The target is a bacterial protein containing an Imm33 immunity protein domain.

Target sequence: MAKKIFKLSADEIVSFVPGYGGCIASDRITVDGAPVGYMYRDAPFRPEDSGWCFLAGDEDEAYMADETKHEVYDVNTIANYDPDIVPFLDAEEGSHFARDEDGIFQPVEEDDEEEGDD

Its site is a sheet surface bearing aromatic and aliphatic side chains, bordered by short helices and acidic loops. The binder is a 70-residue miniprotein with two helices joined by a long loop.

Starting binder: MPKRLSKRERLYLRIYFEAAVIVEEIAKELGLPPPSGYDGGYSEESRKYEDRYRELFKIIVELLKKEAEQ

The two are predicted to dock like this:
Amino acid sequence: MAKKIFKLSADEIVSFVPGYGGCIASDRITVDGAPVGYMYRDAPFRPEDSGWCFLAGDEDEAYMADETKHEVYDVNTIANYDPDIVPFLDAEEGSHFARDEDGIFQPVEEDDEEEGDD
Amino acid sequence: MPKRLSKRERLYLRIYFEAAVIVEEIAKELGLPPPSGYDGGYSEESRKYEDRYRELFKIIVELLKKEAEQ
Repeated sequence: MAKKIFKLSADEIVSFVPGYGGCIASDRITVDGAPVGYMYRDAPFRPEDSGWCFLAGDEDEAYMADETKHEVYDVNTIANYDPDIVPFLDAEEGSHFARDEDGIFQPVEEDDEEEGDD
Repeated sequence: MPKRLSKRERLYLRIYFEAAVIVEEIAKELGLPPPSGYDGGYSEESRKYEDRYRELFKIIVELLKKEAEQ
């Protein structure tokens, strides 16, 4: 039975950006230590949901379908793992960002969901 | 242009969030320590419930996936 070991302990999490609510993030960030490479804000379904999702951007289909590879966090927790997300946290619902070749988050305009017709 | 996520993959992430909320709500209603380890670690008390929370989470995800795929 594999046990997750997070890169940051509770002692290392500082309150930078409290109050945004919960988000989903992949283990690529919190367990493997990869930077956030793709992030987007969905419509919140409930008040405690920030709408944010954070990924490294290299997760394949099998990884994305594996519920054991994802957890809910406070947005503040993910900001501790990668502070580069912080300037984007007030983006409107429907916003998508990916890092460019220089590692800088850029809006991604089209998105997207052409998969799933098969 | 990076097409990183399919519609199905985004649905899975939504499902994972909703399942985790349901687990937390059940823990709160039962007076159990919440699955607070999502903030970088489990306290000793919440760790003893970790296997139960993960099992419940998986069951809820499977049910939600089935409903969404039907």

All structures and shifts in binding described here come from computation, and none has been measured. Each variant changes the binder and is compared with the baseline, the best design up to that point.

## Variant 1

Q: Binder Lys3, in the N-terminal loop, has no steady target contact. Does Lys3Arg favour or disfavour binding?

A: It favours binding in the prediction and joins the baseline. Arg3 hydrogen-bonds to the backbone of target Glu59, probably helped by its long reach and guanidinium donors. Binder Glu50 also gains a salt bridge with target Lys3.

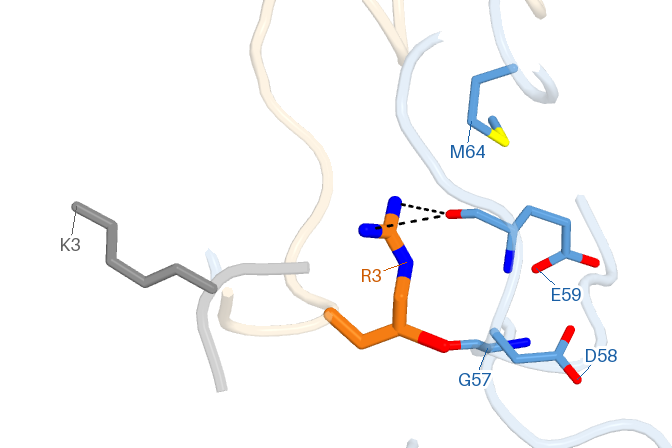
Lys3Arg near target Glu59 and Met64, with the old binder overlaid on the new pose, the old side chain gray, the new orange and target residues blue. Only one of the repeated predictions is pictured each time, with dashes for its possible hydrogen bonds; the text follows the consensus of the predictions, so the two can differ.

## Variant 2

Q: Binder Glu50, in helix 2, forms that salt bridge with target Lys3. Is the binder improved by Glu50Ala?

A: It appears not; predicted binding worsens, so Glu50 stays. Alanine makes no steady contact, and losing the charge pair is the likely cost.

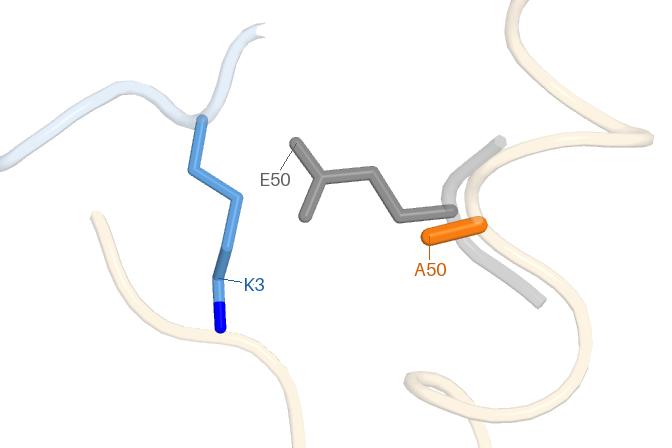
Glu50Ala beside target Lys3.

## Variant 3

Q: Binder Tyr12, in helix 1, rests against target Ala65. Would Tyr12Met disrupt binding?

A: Yes, modelled binding suffers, and Tyr12 stays. Met12 only grazes target Met64, while binder Leu13 and Phe17 lose contact with target Ile24. A broad ring probably covers this surface better than a flexible chain.

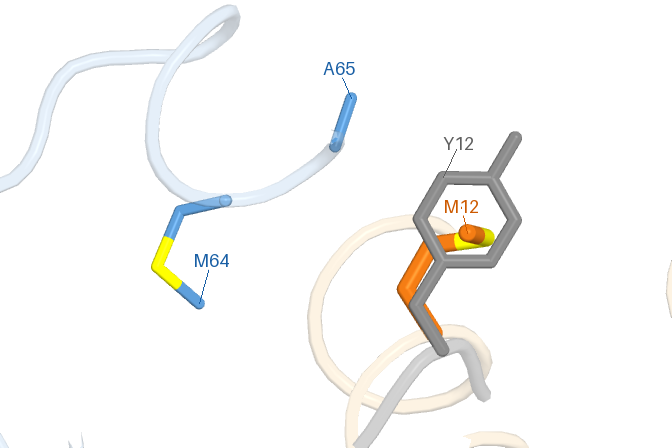
Tyr12Met beside target Met64 and Ala65.

## Variant 4

Q: Binder Tyr38, in the connecting loop, has no steady contact in this baseline, and Phe57 in helix 2 lies against target Glu67. Does Tyr38Gly + Phe57His weaken binding?

A: No, it is predicted to strengthen it, and both changes are kept. The Gly38 backbone hydrogen-bonds to target Thr77 and the backbone of Asp74, while His57 still meets Glu67. Glycine may let the loop approach more closely, and histidine may suit an acidic neighbour, but their contributions cannot be separated.

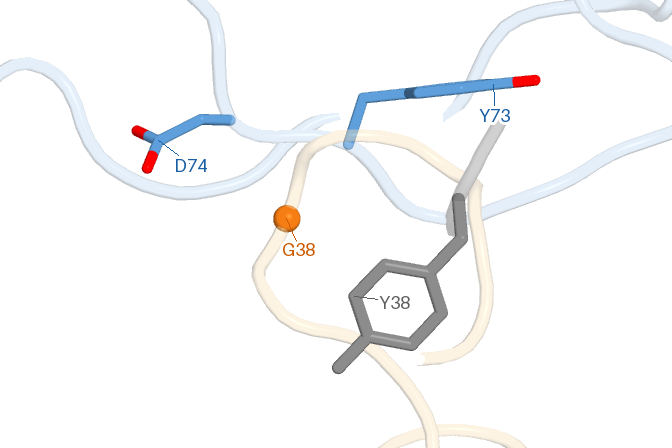
Tyr38Gly near target Tyr73 and Asp74, with the old binder overlaid on the new pose.

## Variant 5

Q: Binder Glu25, in helix 1, just brushes target Arg46. Is Glu25Lys favourable or unfavourable for binding?

A: Neither; it looks neutral in the model, and the baseline stands. Lys25 puts a like charge near Arg46, but at this edge of the interface it can presumably turn toward solvent.

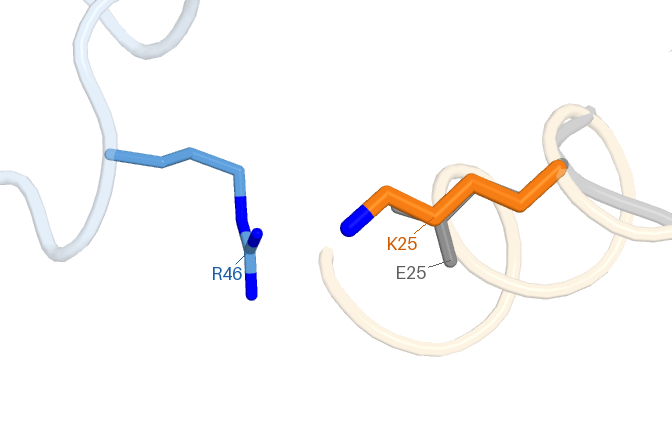
Glu25Lys beside target Arg46.

## Variant 6

Q: Binder Leu5, just before helix 1, nestles among target Tyr38, Tyr40, Leu55 and Met64. Binder Glu9 touches target Met64 and sits near the like-charged Glu61. Is Leu5Met + Glu9Ile better, worse or a tie?

A: A predicted tie, so neither is kept. Met5 retains Tyr38 and Leu55 and makes a backbone hydrogen bond to Tyr38, while Ile9 retains Met64 without the repulsion. Binder Arg3 loses its hydrogen bond, so gains and losses may cancel.

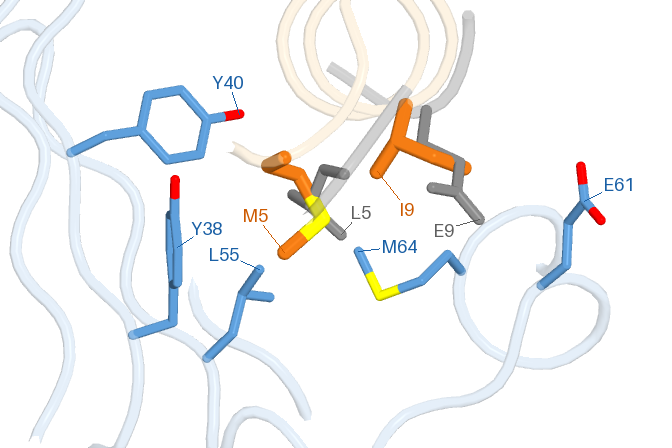
Leu5Met + Glu9Ile among target Tyr38, Tyr40, Leu55, Glu61 and Met64.

## Variant 7

Q: Binder Tyr16, in helix 1, hydrogen-bonds to the backbone of target Met64 and Ala65 and contacts Asp66, Glu67 and His70. Binder Ala20 skims target Val72, and Leu5 sits in its hydrophobic cluster. Does Leu5Met + Tyr16Phe + Ala20Ser favour or disfavour binding?

A: It disfavours predicted binding and is dropped. Met5 and Ser20 keep their predecessors' contacts, whereas Phe16 packs in place but cannot hydrogen-bond. The missing hydroxyl is the likeliest cause, though it is not tested alone.

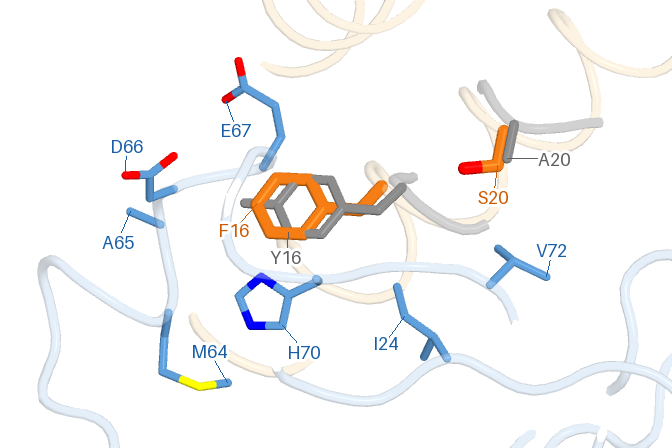
Tyr16Phe and Ala20Ser near target Met64, Ala65, His70 and Val72.

## Variant 8

Q: Binder Arg4 touches target Asp111. In helix 1, binder Arg14 forms salt bridges with target Asp42 and Asp49 and hydrogen-bonds to the Ala43 backbone, while binder Glu18 pairs with target Arg46; both lie against target Phe45. Is the binder improved by Arg4Phe + Arg14Met + Glu18Asp?

A: It appears not; computed binding worsens greatly, and the baseline stands. The binder adopts a different pose, with Phe4 against target Tyr38, Tyr40 and His96 and Asp18 still paired with Arg46. Met14 touches Phe45 and Asp49 but cannot replace arginine's polar bonds, a plausible part of the loss.

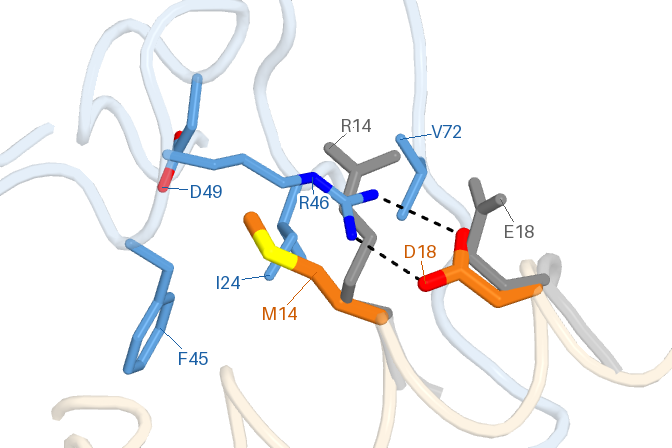
Arg14Met and Glu18Asp near target Phe45, Arg46 and Asp49, with the old binder overlaid on the new pose.

## Variant 9

Q: Binder Arg14 and Tyr16 make the polar bonds just described, and neighbouring Phe17 covers target Gly22, Cys23, Asp49 and Val72. Would Arg14Lys + Tyr16Lys + Phe17Ile disrupt binding?

A: Yes, predicted binding is severely disrupted, and nothing is kept. The model cannot place the binder reliably, so no new contacts can be read. Removing both rings and the guanidinium probably strips too much from helix 1 at once.

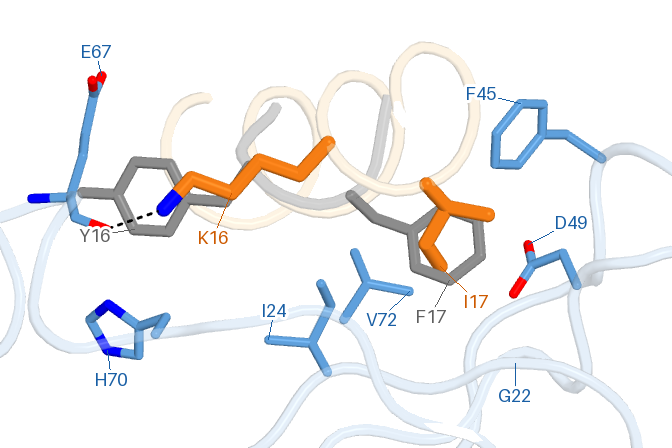
Tyr16Lys and Phe17Ile near target Gly22, Glu67, His70 and Val72.

## Variant 10

Q: Binder Gly41, in the connecting loop, grazes target Phe6. Does Gly41Glu weaken binding?

A: No, modelled binding looks unaffected, and Gly41 stays. Glu41 finds no steady partner. The backbone of binder Gly38 trades target Asp74 and Thr77 for Val72, and binder Asp39 engages target Tyr73 and Asp74, apparently an even exchange.

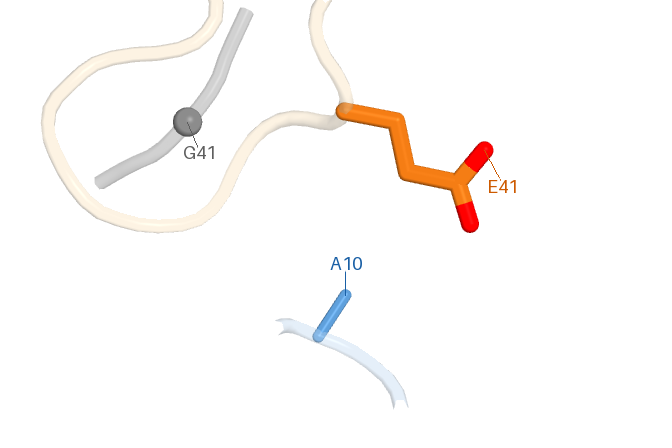
Gly41Glu near target Ala10, with the old binder overlaid on the new pose.

## Variant 11

Q: Binder Asp39, in the same loop, lightly touches target Ala10, Ile13, Tyr73 and Thr77, and binder Glu25 brushes target Arg46. Is Glu25Lys + Asp39Tyr favourable or unfavourable?

A: Neither; the prediction is neutral, and the baseline stands. Tyr39 settles onto Ala10 and Ile13, while Lys25 has no steady contact. Binder Arg14 and Glu18 lose salt bridges with target Asp49 and Arg46 respectively, with no evident net cost.

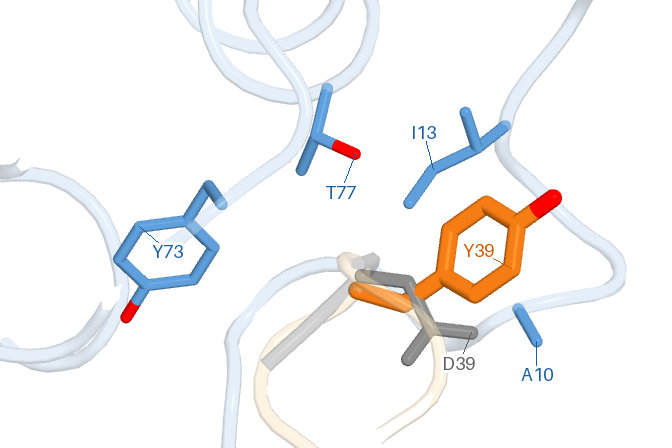
Asp39Tyr beside target Ala10, Ile13, Tyr73 and Thr77.

## Variant 12

Q: Binder Gly37, also in the loop, has no steady target contact. Is Gly37Thr better, worse or a tie?

A: A computed tie, so it is not adopted. Thr37 makes no steady contact either, which likely explains the indifference.

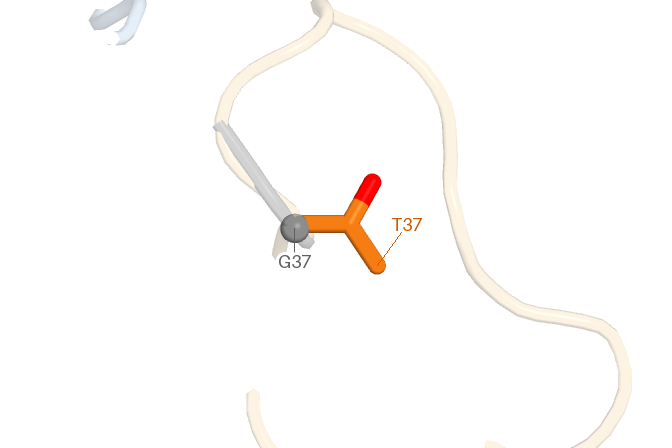
Gly37Thr, with no target residue close enough to draw.

## Variant 13

Q: Binder Asp39 sits loosely by target Ala10, Ile13, Tyr73 and Thr77. Does Asp39Tyr alone favour or disfavour binding?

A: It does neither in the prediction, and the baseline stands. The ring again covers Ala10 and Ile13, but this hydrophobic contact seems to add little by itself.

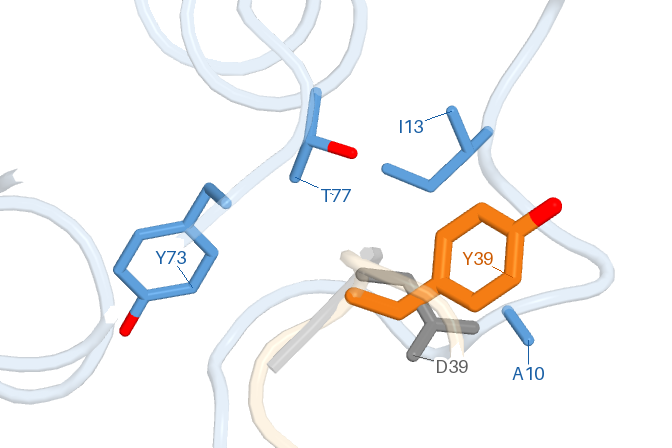
Asp39Tyr near target Ala10, Ile13, Tyr73 and Thr77.

## Variant 14

Q: Binder loop residues Ser36 and Gly37 have no steady contacts, and Asp39 has only light ones. Is the binder improved by Ser36Tyr + Gly37Thr + Asp39Tyr?

A: It appears so; predicted binding improves, and all three join the baseline. Tyr36 packs against target Val72 and Tyr73 and hydrogen-bonds to Asp74 and the backbone of Tyr73 and Asp74. Thr37 remains free, and Tyr39 covers target Ala10 and Ile13. Since those two changes are neutral singly, Tyr36 is the likely driver, though it may need their support. Binder Glu50 loses its salt bridge, which therefore seems dispensable here.

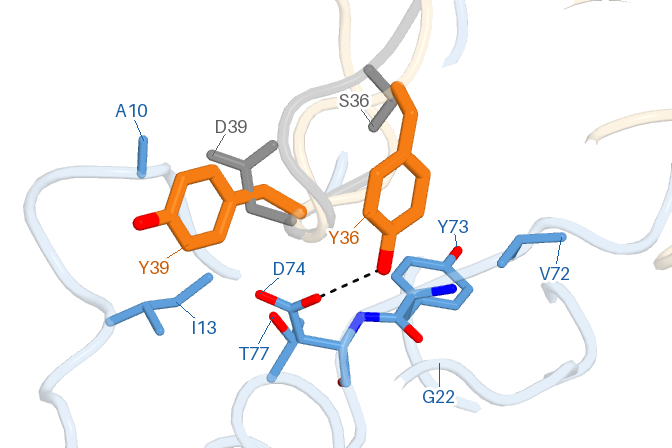
Ser36Tyr and Asp39Tyr near target Ala10, Ile13, Val72, Tyr73 and Asp74.

## Variant 15

Q: Binder Tyr16 hydrogen-bonds to the backbone of target Met64 and Ala65, binder Tyr36 engages target Val72 through Asp74, and binder Tyr39 covers target Ala10 and Ile13. Would Tyr16Met + Tyr36Trp + Tyr39Trp disrupt binding?

A: Yes, modelled binding weakens, and the tyrosines stay. Met16 touches target Ile24, Ala65, Glu67 and His70 without hydrogen bonds, Trp36 loses steady contact, and Trp39 shifts to target Phe6, Ser9 and Ala10. Hydrophobic bulk seems a poor substitute for well-placed hydroxyls, though no change is isolated.

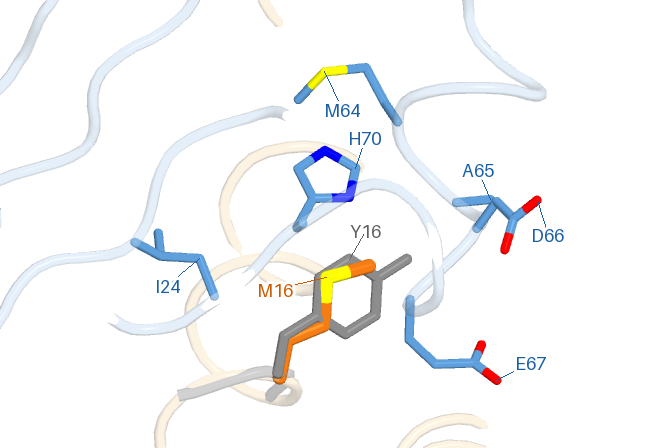
Tyr16Met among target Ile24, Met64, Ala65, Glu67 and His70.

## Variant 16

Q: Binder Glu18 lies against target Phe45 and pairs with Arg46, close to the like-charged Asp49. Does Glu18Asp weaken binding?

A: No, predicted binding looks unaffected, and Glu18 stays. The shorter Asp18 only grazes Phe45, giving up attraction and repulsion together, which may balance. This points to the arginine replacements as the larger problem in variant 8.

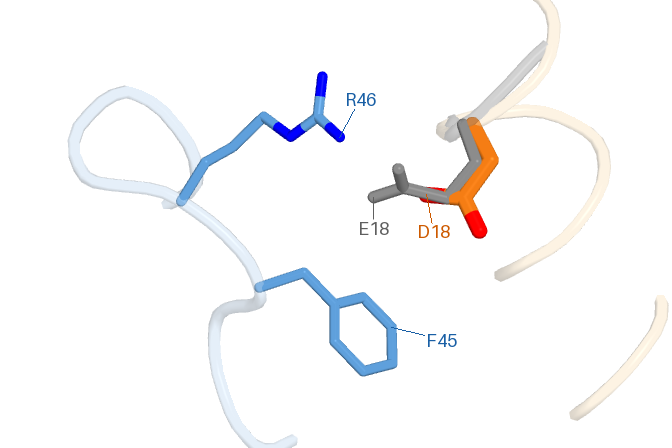
Glu18Asp beside target Phe45 and Arg46.

## Variant 17

Q: Binder Lys7, at the start of helix 1, touches Asp112 in the target's acidic tail. Is Lys7Arg favourable or unfavourable?

A: Neither; it is computed to be neutral and is not kept. Arg7 preserves the charge and brushes Asp112. The tail is probably too flexible to discriminate between them.

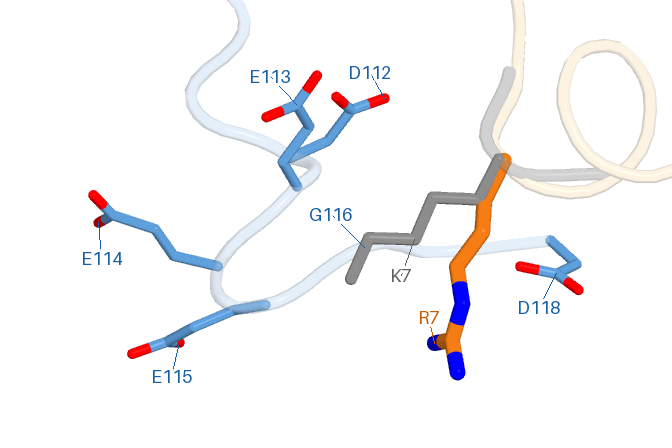
Lys7Arg near the target's tail, including Asp112, Glu113 and Glu114.

## Variant 18

Q: Binder Tyr12 rests on target Ala65. Binder Arg54, in helix 2, pairs with target Glu71 near the like-charged Lys4. Is Tyr12Ile + Arg54Tyr better, worse or a tie?

A: Worse in the prediction, so both are dropped. Ile12, like the earlier methionine, only grazes target Met64, and Tyr54 exchanges the salt bridge for contact with target Met1 and Thr68. Either loss could be responsible.

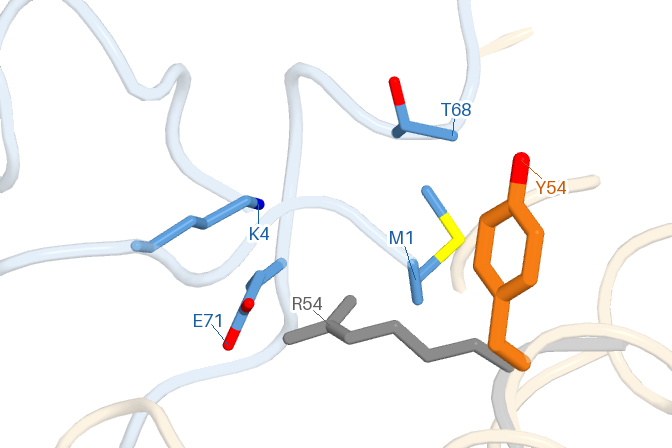
Arg54Tyr near target Met1, Lys4, Thr68 and Glu71.

## Variant 19

Q: Binder Leu5 fits among target Tyr38, Tyr40, Leu55 and Met64, and binder Arg10 in helix 1 lies against Tyr40. Does Leu5Phe + Arg10Leu favour or disfavour binding?

A: It strongly disfavours predicted binding and is dropped. The pose shifts: Phe5 reaches target Ile24, Cys53 and His70, which binder Leu13 occupies in the baseline, and Leu10 only skims target Ile24 and Asp42. The larger ring may displace the helix, and losing arginine against Tyr40 may contribute.

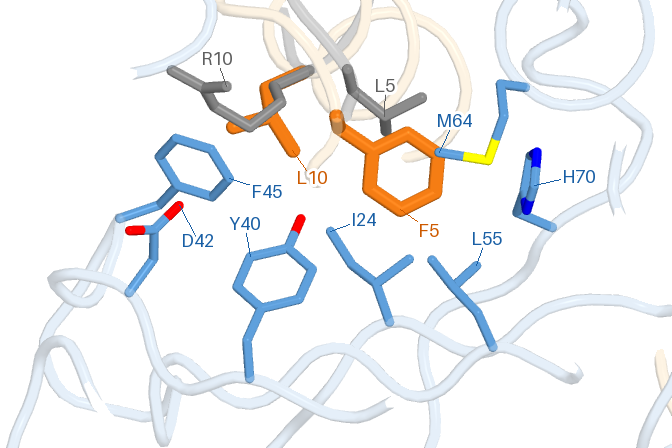
Leu5Phe + Arg10Leu near target Ile24, Tyr40, Leu55 and Met64, with the old binder overlaid on the new pose.

## The resulting design

The best design is variant 14, carrying Lys3Arg + Ser36Tyr + Gly37Thr + Tyr38Gly + Asp39Tyr + Phe57His. It is predicted to bind far better than the start, with a confidently modelled interface.

Final binder: MPRRLSKRERLYLRIYFEAAVIVEEIAKELGLPPPYTGYGGYSEESRKYEDRYRELHKIIVELLKKEAEQ

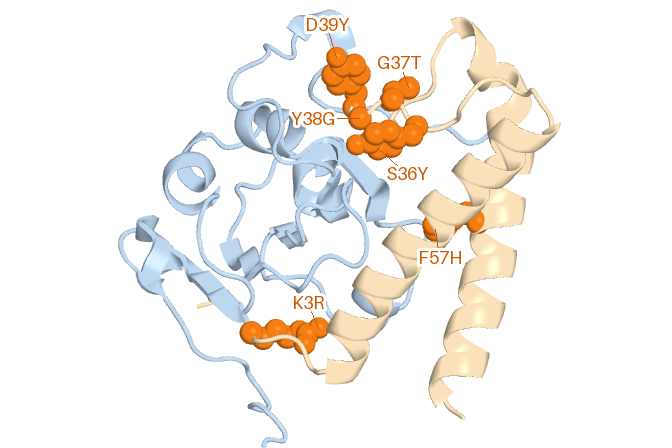
The whole final complex, with the target pale blue, the binder pale orange and side chains that differ from the start as orange spheres.

## What this target wants

The predictions favour a hydrophobic core along binder helix 1 and just before it: leucine-sized side chains at 5 and 13 over target Tyr40, Leu55 and Met64, and rings at 12 and 17 against target Ala65 and Val72 respectively. Leu13 is never varied, so its role rests on contacts alone. Around this core they favour binder Arg14 facing the acidic loop at target Asp42, and binder Tyr16 bonding to the backbone of target Met64 and Ala65.

Further out, they favour arginine at binder position 3 reaching target Glu59, and a loop with Tyr36 and Gly38 hydrogen-bonding around target Asp74. Binder positions 7, 18, 25, 37, 39 and 41 tolerate the substitutions tried.

The predictions argue against losing the ring at binder position 12. With less certainty, because the changes come in groups, they also argue against enlarging Leu5 to a ring, removing the hydroxyls of Tyr16 and Tyr36, or replacing the arginines at 4, 10, 14 and 54.